Mutations in a minibinder designed against a Solirubrobacterales anti-sigma factor antagonist

The target is an anti-sigma factor antagonist from Solirubrobacterales, possibly a single domain of the protein. Its binding site combines loops bearing acidic and aromatic side chains with a partly hydrophobic helical surface. All structures here are computed, and every statement about binding rests on a prediction, not a measurement.

Target sequence: MNVDGAALTSAQHGDHVIISVSGELDVFNAARIVALVEAAVPTHAHGAVIDLSDVGFLDSTAIRKLFALTSRLGERRQRVRLVTPGGSIVLRTLQLVEFGRAAPLHDSLEEALAELA

Starting binder sequence: MSRRELEEILEVLRRKLRKWKEKSEKHDPRPAFSALADFILMLARIYRDDPEILEALKDFAREVIREFRRL

Predicted structure:
């Protein structure tokens, strides 16, 4: 699914869903992309791994919507983990806003999946 | 952050500025301008001890302001 410079795919992984996002999330597409991420998580899933490895940009609007998403899923007892490669500006901005308090940040999809086991 | 990583993010920000300009014919440009300004400020906080990076951010901020004034 491609929305104004960003794309999303999903795949089931046991009791979790892996949602891979690519491109750039900004004020023009963040609401739609985050809604699609939420829709991709079945209500019976234990949680989601949102892989941002191919996301080159998050603005403050996108970050706020990701916070709100983690809250909504948490109210449904669905836990979120993010994948953000080390050394990226996306990781540094998420660290600046202390996003790890809402969802663990992982360097790789492999690391995130290992934590589910 | 390496100089190369900063140059990559500045190129992304320039693409965002172009996207914002294209969309301003159909949308209020102020939310996009505010989002870019907020992100520049976040970067300045991250790199507050790096004068070369701060100067590059100031140069980009001036570019954003110039483009806003043309709208």
């Amino acid at each position: 699914m491609n929305v104004d410079g960003a794309a999303l795919t999903s795949a089931q992984h046991g009791d979790h869903v892996i949602i891979s996002v690519s491109g750039e999330l900004d004020v023009f597409n963040a609401a739609r992309i985050v809604a699609l991420v939420e829709a991709a998580v079945p209500t019976h899933a234990h949680g989601a791994v949102i892989d941002l490895s191919d996301v080159g940009f998050l603005d403050s609007t996108a970050i706020r919507k990701l916070f709100a998403l983690t809250s909504r899923l948490g109210e449904r007892r669905q836990r979120v983990r993010l994948v953000t490669p080390g050394g990226s500006i996306v990781l540094r901005t998420l660290q600046l806003v202390e996003f790890g308090r809402a969802a663990p940040l992982h360097d790789s999809l492999e690391e995130a999946l290992a934590e589910l086991a | 952050m390496s100089r190369r990583e900063l140059e990559e993010i500045l190129e992304v920000l320039r693409r965002k500025l172009r996207k914002w300009k294209e969309k301003s014919e159909k949308h209020d440009p102020r939310p996009a301008f505010s989002a870019l300004a907020d992100f520049i400020l976040m970067l300045a906080r991250i790199y507050r001890d790096d004068p070369e990076i701060l100067e590059a951010l100031k140069d980009f901020a001036r570019e954003v302001i110039r483009e806003f004034r043309r709208l």

The 71-residue binder touches the site through two helices. On helix 1, R15, K16, K19 and K23 form salt bridges with the target's acidic D4, E24 and D26. Helix 2 lies against the target's F28, F57, I89, R92, T93 and L96. Each variant is compared with the baseline, the best design so far, and mutations always refer to the binder.

M1R/E5I/A35P ranks worse than the starting design. It has no reliable modelled placement, so its contacts are unknown. E5I removes the helix 1 carboxylate that pairs with target R92, which the terminal M1 only grazes. Proline may also distort helix 2 beside target D59, S60 and T61.

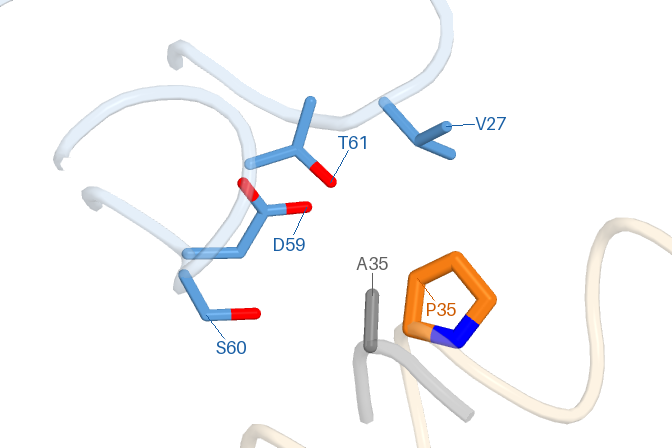
A35P is shown near target V27, D59, S60 and T61, with the old side chain gray, the new one orange and target residues blue. Each close-up shows one of several predicted models, with close polar atoms joined by dashes; the text goes by what most predictions agree on, which may be fewer bonds.

K19Q/D38F/R45K scores about level with the baseline. Glutamine on helix 1 gives up the salt bridges to target D4 and D26, while on helix 2, F38 and K45 turn marginal contacts into packing against target S60 and L96. Losses and gains may cancel.

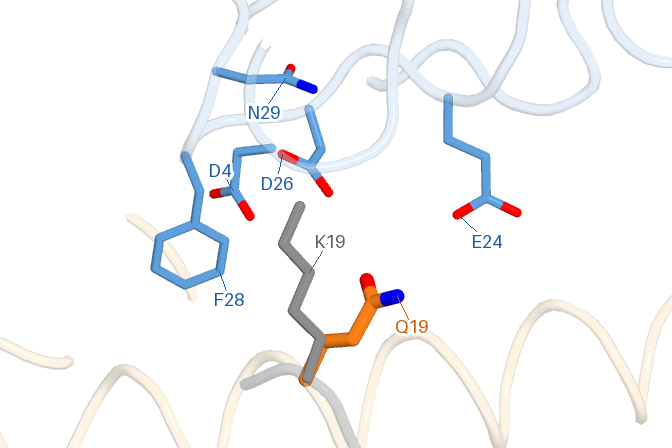
K19Q is shown with target D4, E24, D26 and F28.

K19R alone leaves computed binding essentially unchanged. Arginine keeps both salt bridges, hydrogen-bonds to the backbone of target D4 and packs against D4, D26 and F28, while binder K16 stops packing on target E24. The richer contacts bring no evident advantage.

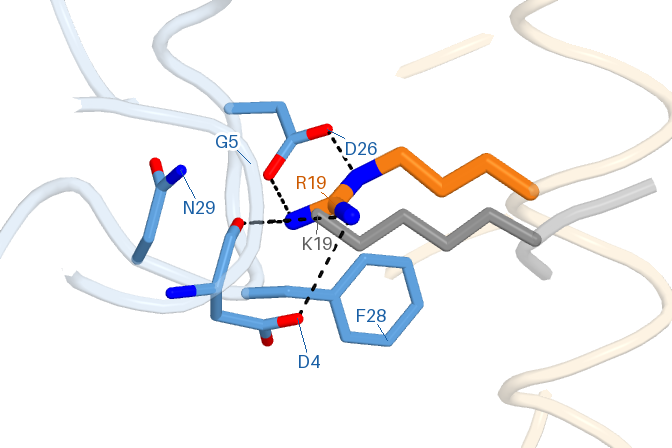
K19R is shown with target D4, D26 and F28.

E5V/I9E/A35K scores far below the baseline and cannot be placed with confidence. The bridge to target R92 again loses its acid, a charge enters helix 1 near hydrophobic target I89, and a long lysine replaces the small A35. Any of these could be responsible.

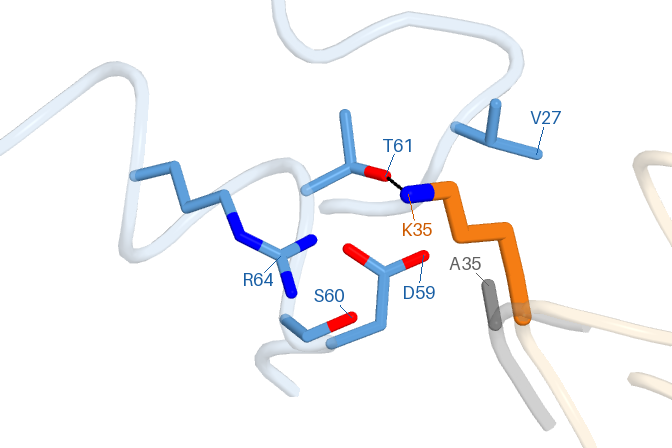
A35K is shown with target V27, D59, S60, T61 and R64.

R15E/K16Y/F39R is predicted to destabilize the complex greatly, and its pose is uncertain. The helix 1 mutations remove two positive partners of the target's acidic loop and put a like charge near E24. F39R, on helix 2, replaces a ring that packs on target F57 with a charged group. Poorer charge matching is a plausible cause.

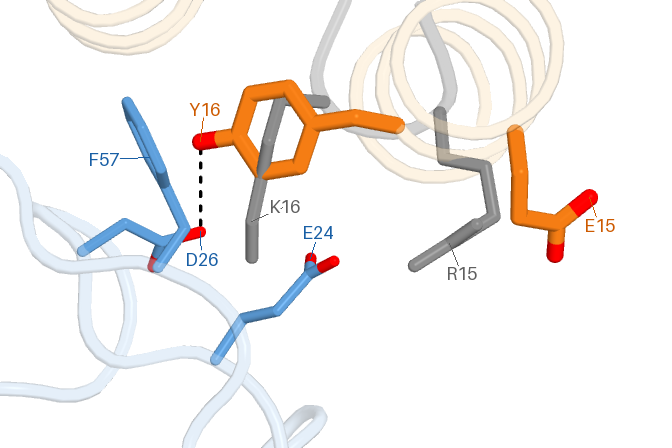
K16Y and R15E are shown with target E24, D26 and F57.

With M1W/A35H/F39V, the ranking barely moves. W1 makes no lasting contact, but H35 packs on target V27 and D59 and hydrogen-bonds to D59. V39 still reaches target F57, joined by binder M42, suggesting that position 39 need not be aromatic. Elsewhere, binder A32 leaves target F28 and binder Y47 trades its hydrogen bond to R92 for packing.

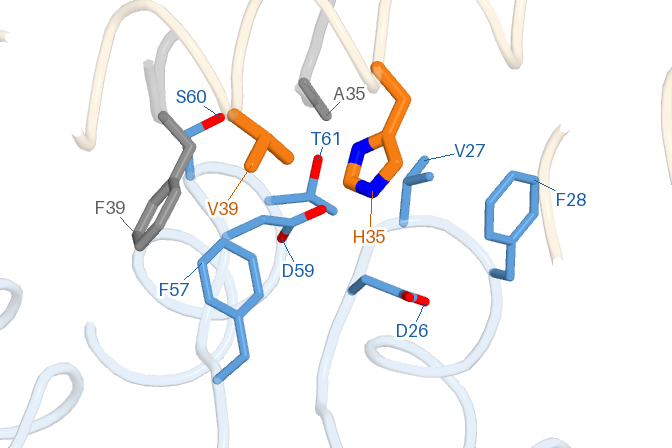
A35H and F39V are shown with target V27, F28, F57 and D59.

V12M/A35M/F39E is expected to hurt binding, and yields no dependable pose. Both V12, on helix 1, and F39 pack against target F57 in the baseline. A carboxylate between that ring and the acidic target D59 may be unfavorable, although the two methionines could also contribute.

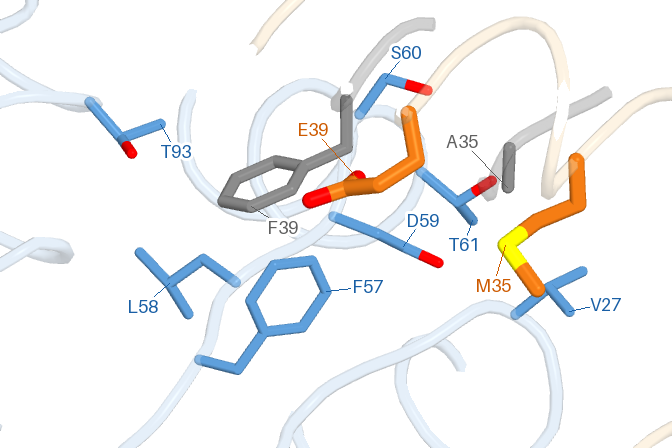
F39E and A35M are shown with target V27, F57, D59 and S60.

K19M/F39T/I46L ranks better and becomes the baseline. M19 exchanges two salt bridges for packing on target F28. T39 retains contact with target F57 and adds a hydrogen bond to the backbone of S60, as its methyl and hydroxyl groups allow. L46, on helix 2, packs on target R92 and L96 as isoleucine does, and binder D38 gains a salt bridge to target R64. The gain cannot be assigned to one mutation.

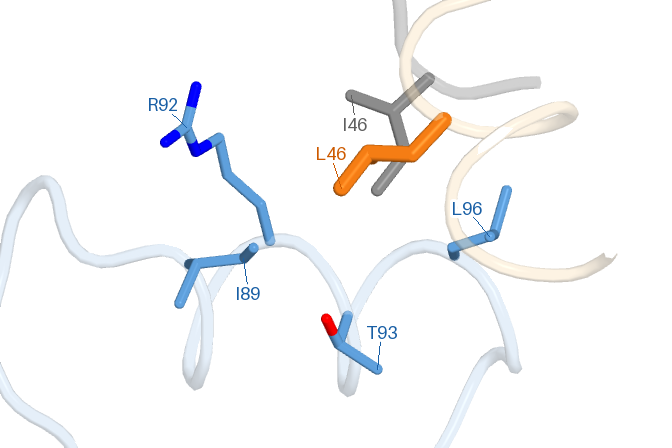
I46L is shown with target I89, R92, T93 and L96.

Computed binding goes down with M19R/K26E/A35I, whose placement is unresolved. Binder K26, on helix 1, has no steady target contact to lose, and arginine at 19 is tolerated in the starting design. Suspicion therefore falls tentatively on isoleucine at 35, where alanine now packs against target V27.

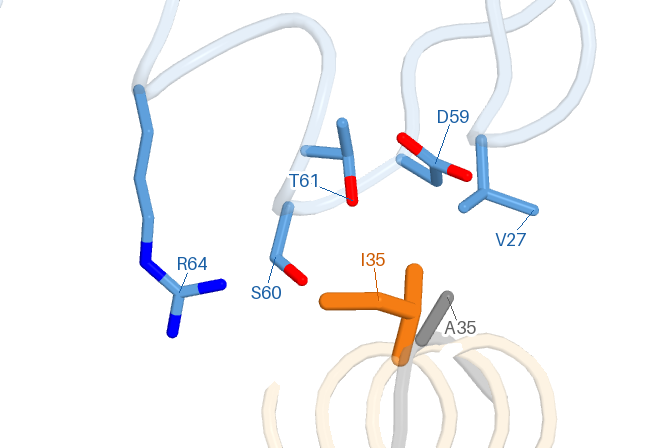
A35I is shown with target V27, D59, S60 and T61.

V12W/K16P/M19F/A35S scores below the baseline. W12 reaches target I89 as well as F57, and S35 adds hydrogen bonds to target D59 and T61. However, P16 keeps only the F57 contact, losing the salt bridges to target E24 and D26, and F19 merely brushes F28. The lost charge pairs and a proline within helix 1 probably outweigh the additions.

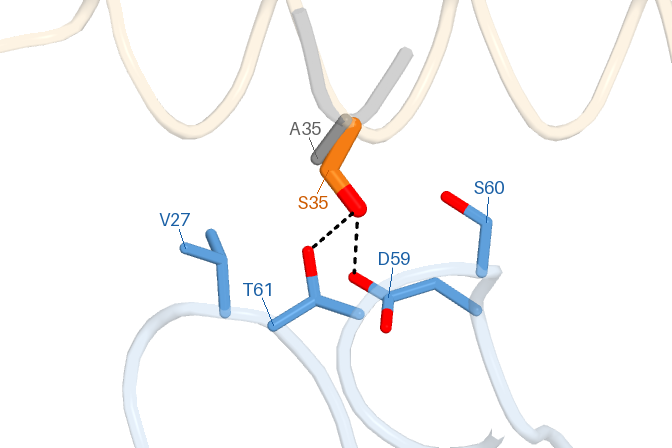
A35S is shown with target V27, D59, S60 and T61.

M19R/M42I/L43H/L46I is predicted to stabilize the complex and is carried forward. R19 restores the bridges to target D4 and D26 and bonds to the D4 backbone while still packing on F28. On helix 2, I42 keeps target T93 but loses I63, H43 takes over the packing on I89, and I46 meets I89 and R92 instead of R92 and L96. Binder D38 shifts from target R64 to a hydrogen bond with S60. Since R19 also appears in neutral and poorer variants, the benefit may depend on the combination.

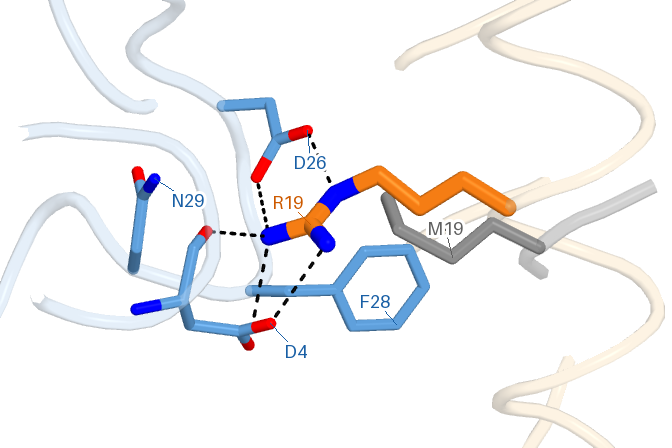
M19R is shown with target D4, D26 and F28.

W20M ranks above that design and replaces it as the baseline. Both side chains at this helix 1 position only skim target F28. Binder R19 loses its D26 salt bridge and its bond to the D4 backbone, and K16 packs less on target E24. The contacts do not explain the improvement.

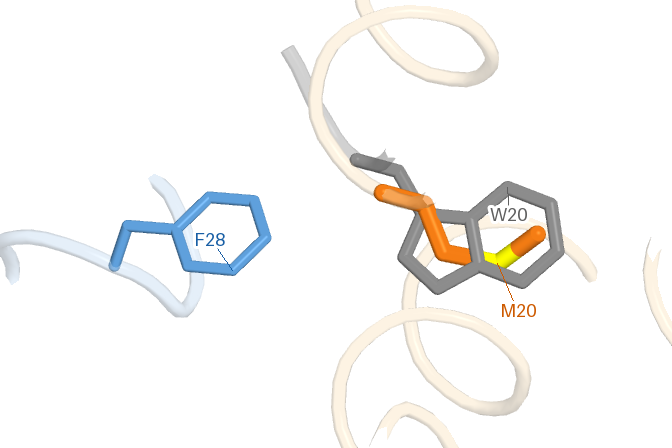
W20M is shown with target F28.

M20L/H43K/I46R ranks far worse, with no trustworthy model of the complex. H43 and I46 cover target I89 in the baseline, and I46 also lies against R92. Two positive charges here plausibly disrupt hydrophobic packing and repel that arginine, though an effect of M20L cannot be excluded.

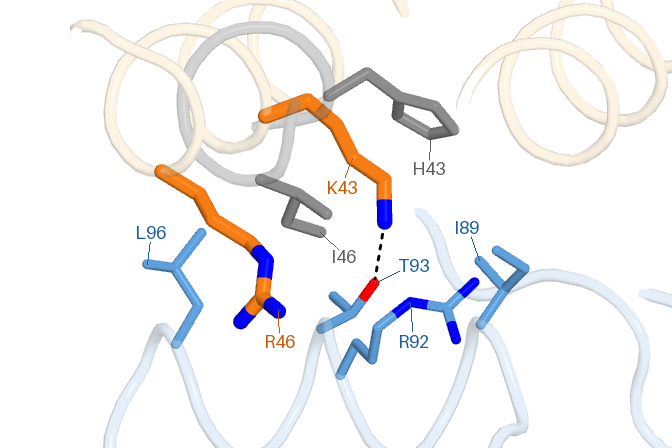
I46R and H43K are shown with target I89, R92, T93 and L96.

On its own, A35I lowers computed binding. Isoleucine keeps the contact with target V27 and adds D59, but nearby binder A32 loses target F28, which binder M20 now contacts. The branched side chain may shift how helix 2 sits. Size alone is an unlikely explanation, because histidine is tolerated here alongside M1W/F39V.

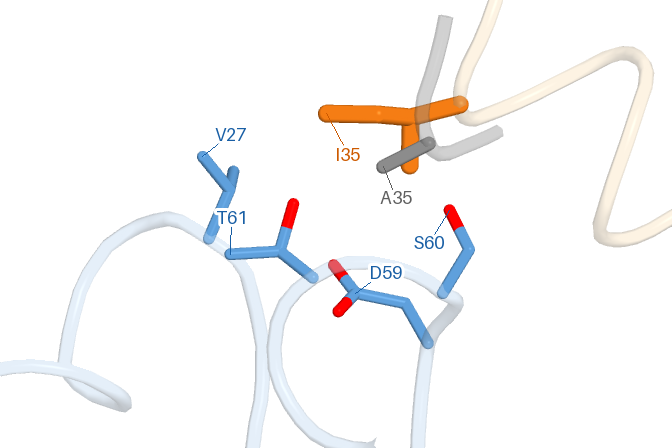
A35I is shown with target V27, D59, S60 and T61.

K16R is expected to make little difference. Arginine reproduces lysine's salt bridges to target E24 and D26 and its packing on F57. Binder R19 regains its bonds to target D26 and the D4 backbone, while A35 loses V27. Either positive side chain appears to serve, and lysine stays.

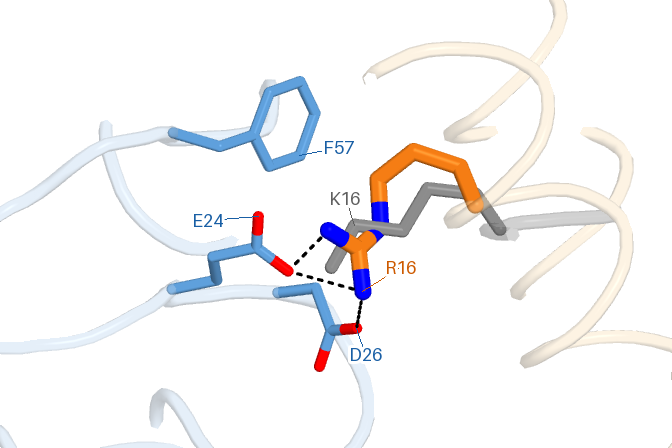
K16R is shown with target E24, D26 and F57.

I9L/V12K/A37R scores above the baseline and is kept. K12 retains the packing on target F57, extends to E24 and hydrogen-bonds to the backbone of G56. Its long chain and terminal amine seem suited to an aromatic ring bordered by polar groups. L9 just reaches F57, and R37, on helix 2, makes no steady contact. Binder L13, K16 and T39 gain packing on target F57, D26 and D59, respectively, while D38 loses its bond to S60. K12 is the likeliest contributor, but is not tested alone.

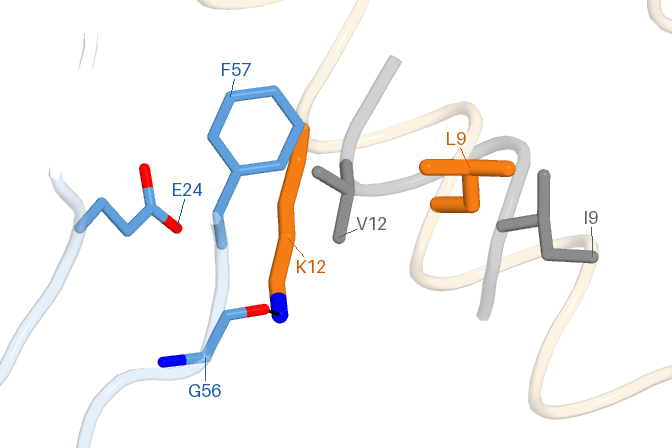
V12K and I9L are shown with target E24, G56 and F57.

This design is the best overall, ranking far better than the start with a confidently predicted interface. Its net mutations are I9L/V12K/K19R/W20M/A37R/F39T/M42I/L43H.

Final binder sequence: MSRRELEELLEKLRRKLRRMKEKSEKHDPRPAFSALRDTILIHARIYRDDPEILEALKDFAREVIREFRRL

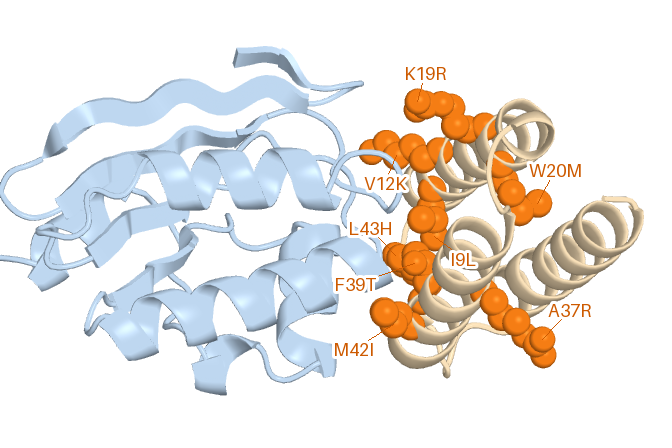
The final complex is shown with the target pale blue, the binder pale orange and side chains that differ from the start as orange spheres.

The predictions favor a positively charged helix 1 facing target D4, E24 and D26, with lysine or arginine at binder positions 12, 15, 16 and 19. Long side chains appear useful because they can also lie against target F57 or F28, and position 19 accepts uncharged residues in some combinations. Methionine is preferred to tryptophan at 20. Binder E5 and D38 supply acidic partners for target R92 and R64.

On helix 2, the predictions favor alanine at 35 against target V27 and a compact, uncharged residue at 39, where threonine meets both target F57 and the S60 backbone. Binder I42, H43, I46 and Y47 provide largely uncharged cover for target I89, R92, T93 and L96. Isoleucine at 35 is predicted to hurt by itself. Helix prolines, charges at 39, 43 or 46, and loss of the charge at 5, 15 or 16 also seem best avoided, although that evidence comes only from variants with several mutations.